A binder for this site on a bacterial MaoC-like domain-containing protein has to cover a chemically mixed surface. Hydrophobic side chains lie on β-strands among small hydroxyl groups and charged residues, with loops along the edge. Burying nonpolar surface is generally favorable, but any polar group that loses its water needs a new partner.

The target sequence is: MKYFEDFVLGEIEKVGEYYLTQEEIIEYAGKWDPHFFHIDPEAAEKSLFQGLTAAGTHLMAITVLHLVTHQPRVAVLAGLGWDEVRFLGPARPGDTLTLFRECLEVRSSASKPDRGVVKNRLTLSNQKGHPVLNYVDTLLVAKSSGL

The starting design, a 74-residue helical minibinder, is: SKGVLKFTPEERAILREAVRQAEDEGTEPEEVAAKLKEAGKKYPSLRKVVKAFGKDPVFLNTAAFILVARINRE

Computed backbone of the complex, before any changes:
Amino acid sequence: MKYFEDFVLGEIEKVGEYYLTQEEIIEYAGKWDPHFFHIDPEAAEKSLFQGLTAAGTHLMAITVLHLVTHQPRVAVLAGLGWDEVRFLGPARPGDTLTLFRECLEVRSSASKPDRGVVKNRLTLSNQKGHPVLNYVDTLLVAKSSGL
Amino acid sequence: SKGVLKFTPEERAILREAVRQAEDEGTEPEEVAAKLKEAGKKYPSLRKVVKAFGKDPVFLNTAAFILVARINRE
Repeated sequence: MKYFEDFVLGEIEKVGEYYLTQEEIIEYAGKWDPHFFHIDPEAAEKSLFQGLTAAGTHLMAITVLHLVTHQPRVAVLAGLGWDEVRFLGPARPGDTLTLFRECLEVRSSASKPDRGVVKNRLTLSNQKGHPVLNYVDTLLVAKSSGL
Repeated sequence: SKGVLKFTPEERAILREAVRQAEDEGTEPEEVAAKLKEAGKKYPSLRKVVKAFGKDPVFLNTAAFILVARINRE
């Protein structure tokens, strides 16, 4: 378990890798974001990115998957929000997407001594090292106190 | 904790150039990472970055992006 006290300001960690398939892109977007450039590979060739791309919300979902399955798991009490969400480039069938976590801020709760707030910047990048998603994730995290 | 790395102007220039080259579709990730590794032999803060991420060119190049973004926020 990764507790509040285990976060180190400025630390950058690799927290997961995910292989993105055409089938899952079409399946996700067919339900949640049915723009032609996310669901029809042939028609998507006429789009801005000249090919099928994953929906931005699909990239957010992949990021959450990495955070929840990464070991050691963070002792999350609550997600407090997302800020500064940016879609920086296309994610395509066959990409390997890697998640990085940068600790931006750690702040103890003065009123509740068993927890604190952690802000992380999350970067999802492709196999060439090009970022496709970046955002700030604010968490309420338990302290390891009492053990 | 005093874990936040600081970079000299020369190290910042090396990081910015690596990010620019990584964005070039004609440049292989291994070529960009090799330049960062060579710089890590001379520059102390870059050496720490290479030690942490240098096993994979993609990880090293992404770390450079993250660090340039941090520098630009300063």

All structures here are computed, and the effect of each substitution is inferred from how a model rates the predicted interface, with nothing measured. Each candidate is made from the running best, initially the starting design, and compared with it.

The first candidate, S1N, changes the binder's N-terminal serine, which has no steady contact with the target. Predicted affinity is about the same, and serine stays. Asparagine finds no lasting partner either, which probably explains the indifference.

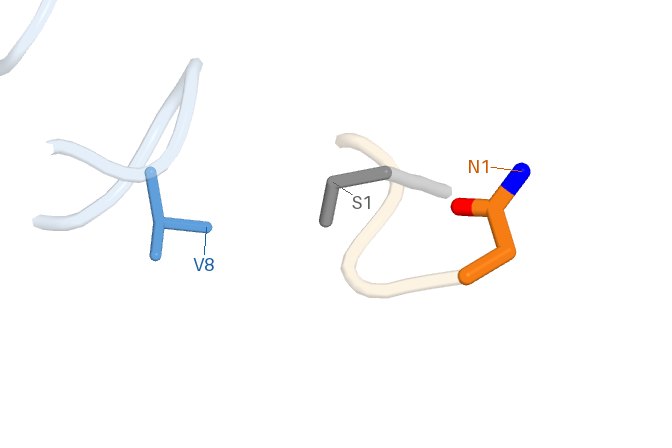
S1N near target V8, with the old side chain gray, the new one orange and the target's residues blue. Here and below, any dashes link polar atoms that lie close in one sampled model; the text follows the consensus of the predictions, so the two can differ.

T62N alters a threonine in binder helix 4 that rests against target F100 and S125 and hydrogen-bonds to that serine. The predicted effect is negative, so threonine stays. The variant cannot be placed on the target with confidence, leaving no new contacts to inspect. Plausibly, an amide cannot reproduce threonine's compact pairing of a methyl for packing and a hydroxyl for bonding.

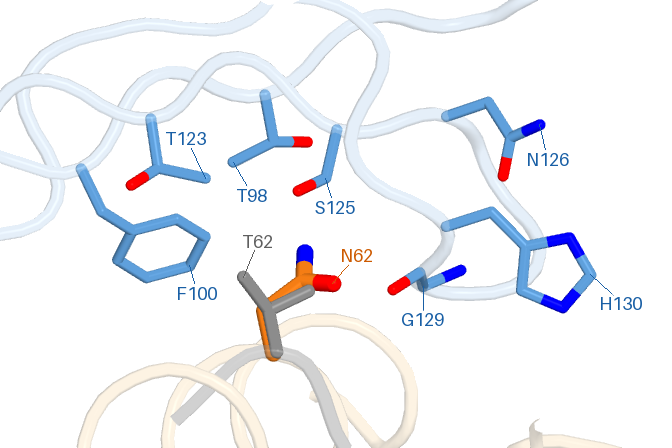
T62N with target residues including F100, T123, S125 and G129.

N61V replaces the preceding residue in helix 4, an asparagine with no persistent target contact. The result is a large predicted gain, and this becomes the running best. Valine packs against target G129. Binder T62 now also touches G129 and hydrogen-bonds to its backbone, while binder F65 trades target T123 for H130 and binder I66 leaves target E102. The likely benefit is a helix better seated against this target loop.

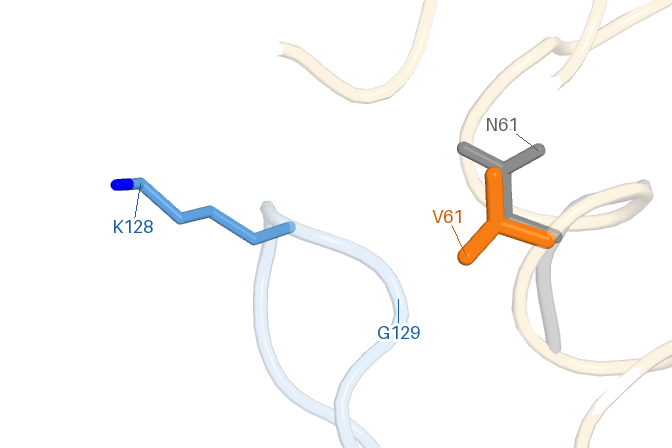
N61V beside target K128 and G129.

K2L changes a lysine in the binder's N-terminal loop that has no regular partner on the target. Predicted affinity rises, and the substitution is carried forward. Leucine only grazes target E11 and I12, but binder S1 now packs against E11 and hydrogen-bonds to it. Any benefit may therefore come from how the terminus lies more than from burying leucine.

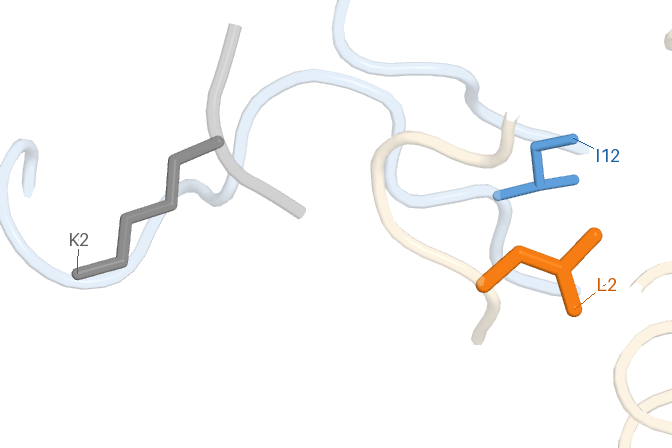
K2L near target I12, with the old binder laid onto the new pose.

In helix 4, R73K replaces an arginine that forms a salt bridge with target E102 while lying near the like charge of target R121. Predicted affinity falls sharply, and arginine is retained. Lysine holds no steady contact, and losses elsewhere include the hydrogen bond from binder S1 to target E11. Positive charge alone seems insufficient: the bridge probably depends on arginine's longer reach and broad guanidinium group.

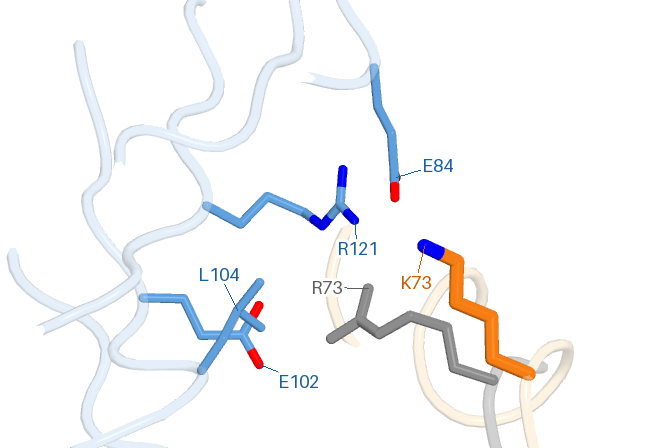
R73K with target E84, E102, L104 and R121.

V58A shortens a valine early in helix 4 that leans on target Q127. This candidate is expected to be a stronger binder and becomes the running best. Alanine lies against target K128 instead. A smaller side chain may fit this loop more comfortably, and alanine also favors a helix more than valine does.

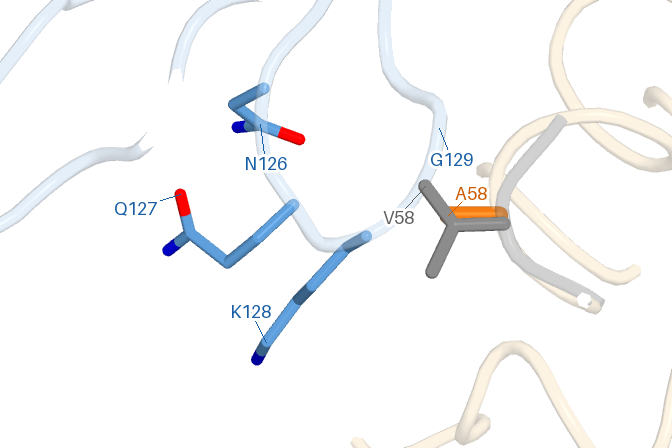
V58A beside the target loop from N126 to G129.

F59L changes a helix 4 phenylalanine lying across target K14, T98 and F100. The predicted effect is neutral, and the running best stands. Leucine reaches the same residues, with some rearrangement elsewhere, mostly at the binder's N-terminus. An aromatic ring appears unnecessary for this packing.

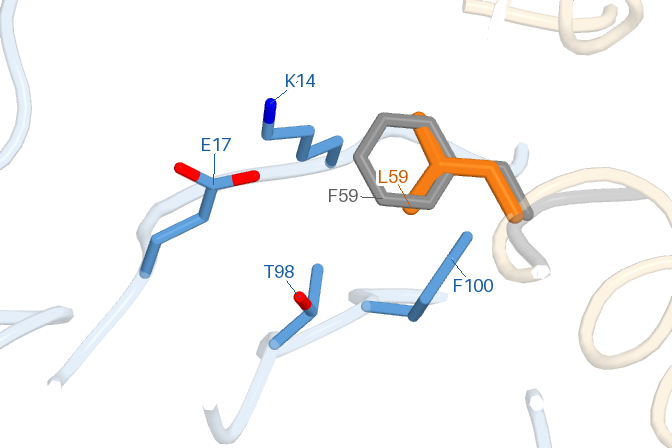
F59L with target K14, E17, T98 and F100.

R70T replaces a helix 4 arginine that touches target G10, hydrogen-bonds to its backbone and forms a salt bridge with target E102. A large predicted loss follows, so arginine stays. No reliable bound arrangement emerges for the variant. Threonine is short and uncharged, and presumably cannot link the target's backbone and carboxylate as arginine does.

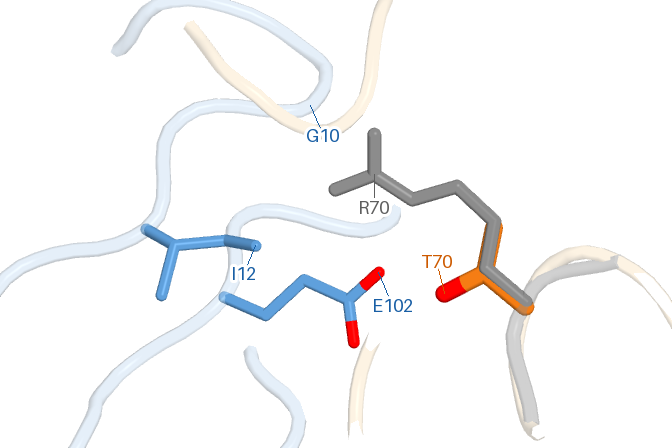
R70T with target G10, I12 and E102, the variant laid onto the earlier design's pose.

V61Q returns to the binder valine that packs against target G129. Predicted affinity hardly moves, and valine is kept. Glutamine hydrogen-bonds to the backbone of target K128 and G129, while packing is lost between binder T62 and target G129 and between binder F65 and target H130. The new bonds may offset those losses. Both valine and glutamine engage a loop that the original asparagine does not, suggesting that contact here matters more than hydrophobicity.

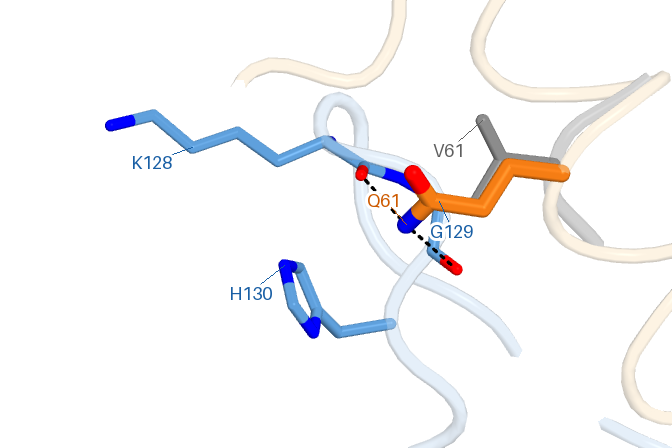
V61Q beside target K128, G129 and H130.

F65S removes a helix 4 ring that rests on target H130 and P131. The candidate is expected to be a weaker binder and is set aside. Serine makes no lasting contact, and binder T62 loses both its packing and its hydrogen bond with target G129. The ring probably covers this loop and also helps hold its neighbors in position.

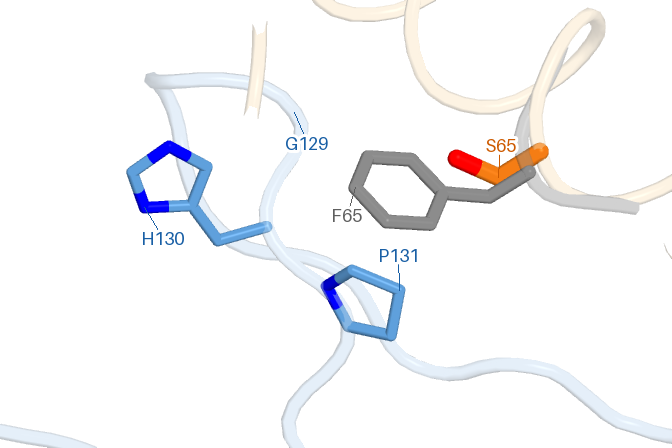
F65S with target G129, H130 and P131.

With L67M, a helix 4 leucine in contact with target I12 gives way to a more flexible side chain. Predicted affinity is essentially unchanged, so leucine remains. Methionine only brushes I12, and binder R70 stops packing against target G10. The interface seems to tolerate some looseness here.

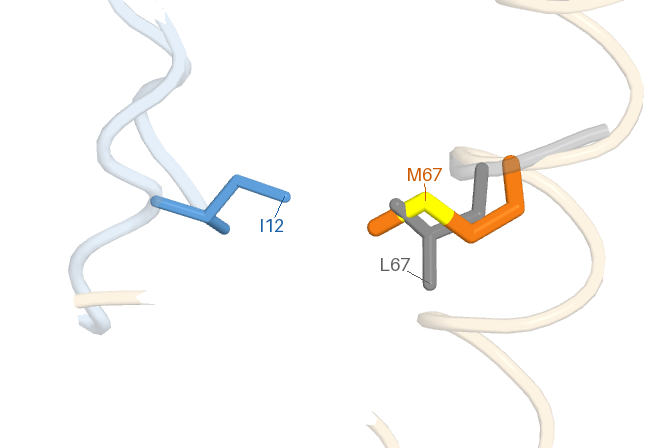
L67M next to target I12.

T62F puts an aromatic ring in place of the binder threonine that now nestles against target F100, S125 and G129, hydrogen-bonding to the serine and the glycine backbone. The predicted effect is strongly negative, and the candidate is dropped. Its position on the target is too uncertain to read contacts from. Phenylalanine is probably too bulky and lacks the hydroxyl. Together with the asparagine result, this suggests a space closely matched to threonine.

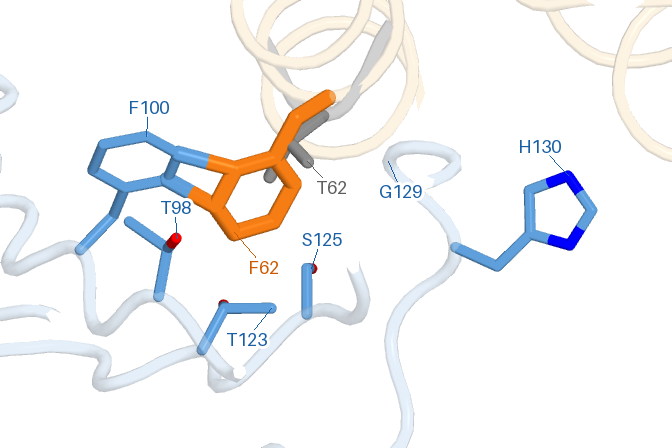
T62F among target residues including F100, T123, S125 and G129.

I66V trims a helix 4 isoleucine that sits on target I12, F100 and T123. Predicted affinity is lower, and isoleucine stays. Valine still meets I12 and T123 but no longer reaches F100. Even a single missing carbon may leave a costly gap in a hydrophobic patch.

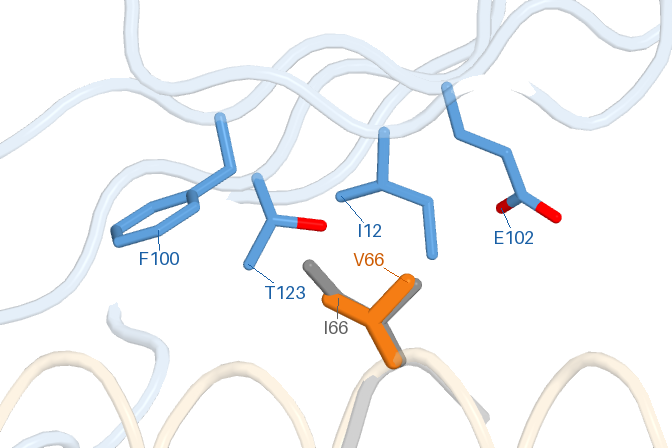
I66V with target I12, F100, E102 and T123.

L2K restores the original lysine in place of the binder leucine whose backbone now hydrogen-bonds to the backbone of target E11 and I12. There is no clear predicted gain or loss, and leucine is kept. Lysine has no steady contact, and binder S1 lets go of target E11. The contacts do not explain why this reversal is neutral when K2L brings a predicted gain in the earlier background, so leucine's advantage is uncertain.

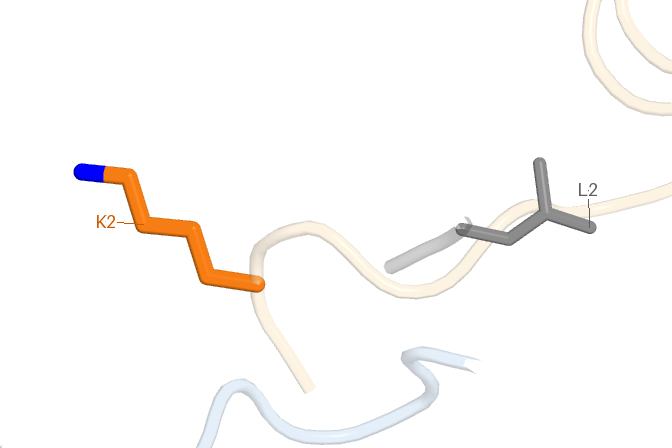
L2K with the old binder laid onto the new pose and no target residue close enough to be drawn.

F59D introduces a carboxylate where the binder's phenylalanine packs against target K14, T98 and F100. Predicted affinity is higher, making this the running best. Aspartate still touches K14 and F100 and adds a salt bridge to K14, although both it and binder D56 lie near the negative charge of target E17. Among other shifts, binder A58 moves from target K128 to Q127. Since leucine here merely matches phenylalanine, charge pairing is the likeliest source of the gain.

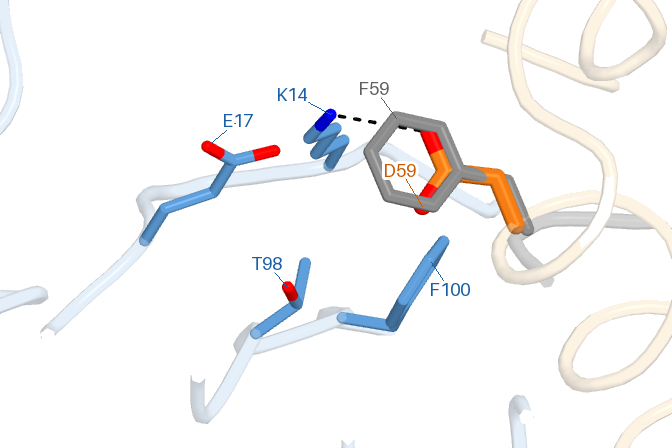
F59D with target K14, E17, T98 and F100.

D56K reverses the charge of the binder aspartate in the loop before helix 4, close to the similarly charged target E17. Predicted affinity stays level, and aspartate remains. Lysine forms a salt bridge with E17 but also approaches target K14. With opposite charges side by side on the target, attraction and repulsion may roughly cancel.

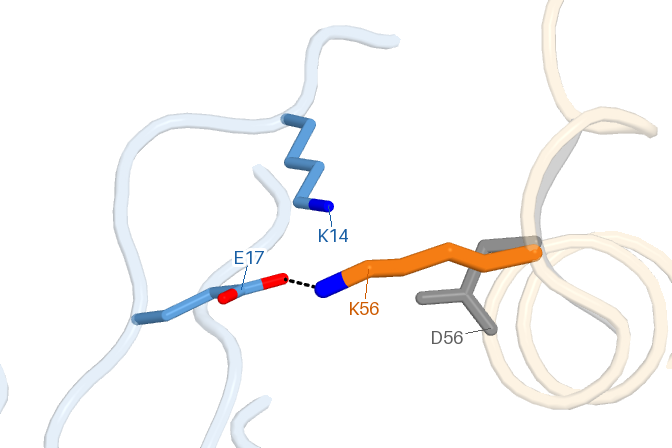
D56K near target K14 and E17.

I66H places a polar ring where the binder's isoleucine contacts target I12, F100 and T123. Predicted affinity is far lower, and the substitution is not kept. Histidine packs against target I12 and E102 and hydrogen-bonds to target E102 and T123, but, like valine, it misses F100. The new bonds apparently cannot repay the lost nonpolar packing and the cost of stripping water from a polar ring.

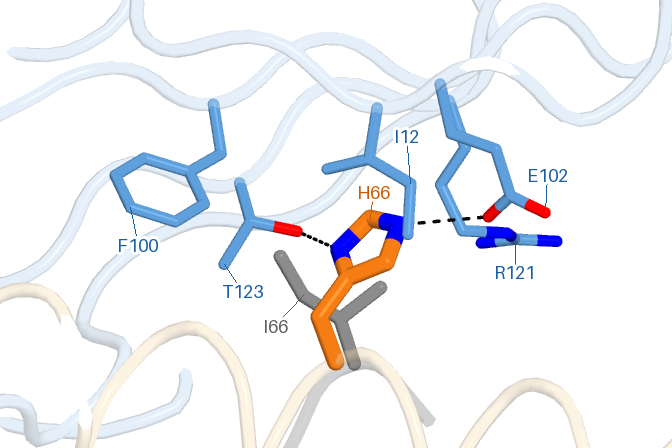
I66H with target I12, F100, E102, R121 and T123.

The best design overall carries K2L/V58A/F59D/N61V. It is expected to be a much stronger binder than the starting design, and its interface is predicted with confidence.

Its sequence is: SLGVLKFTPEERAILREAVRQAEDEGTEPEEVAAKLKEAGKKYPSLRKVVKAFGKDPADLVTAAFILVARINRE

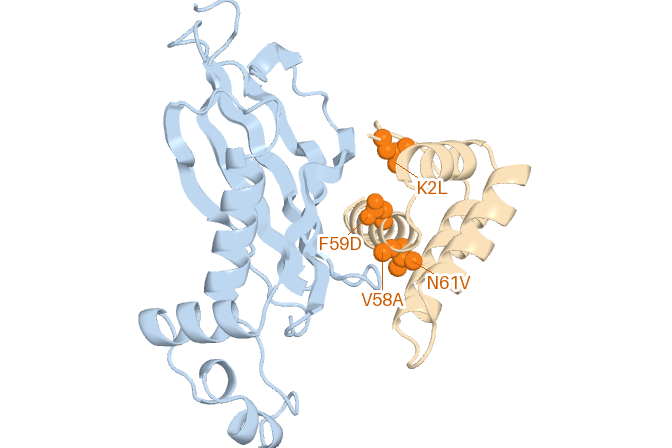
The whole final complex, with the target pale blue, the binder pale orange and the side chains of K2L/V58A/F59D/N61V as orange spheres.

The predictions favor a binder that lays helix 4 across the target's strands with closely fitted side chains. At the center, they favor threonine at binder position 62, bonding to target S125 and the G129 backbone, and isoleucine at position 66, spanning target I12, F100 and T123. Toward the helix's end, arginines at binder positions 70 and 73 both pair with target E102.

Along the target loop from Q127 to P131, the preferred binder residues are a small alanine at 58, a valine or glutamine that engages the loop at 61, and a broad phenylalanine at 65. Aspartate at binder position 59, facing target K14, is favored over either hydrophobic residue tried. Binder positions 1, 56 and 67 are indifferent to the substitutions tested, and the case for leucine at position 2 is mixed.

The changes to avoid, according to the predictions, are an amide or bulky ring at binder position 62, a shorter or polar side chain at 66, a small polar residue at 65, and the loss of either arginine, even when lysine preserves the charge at 73.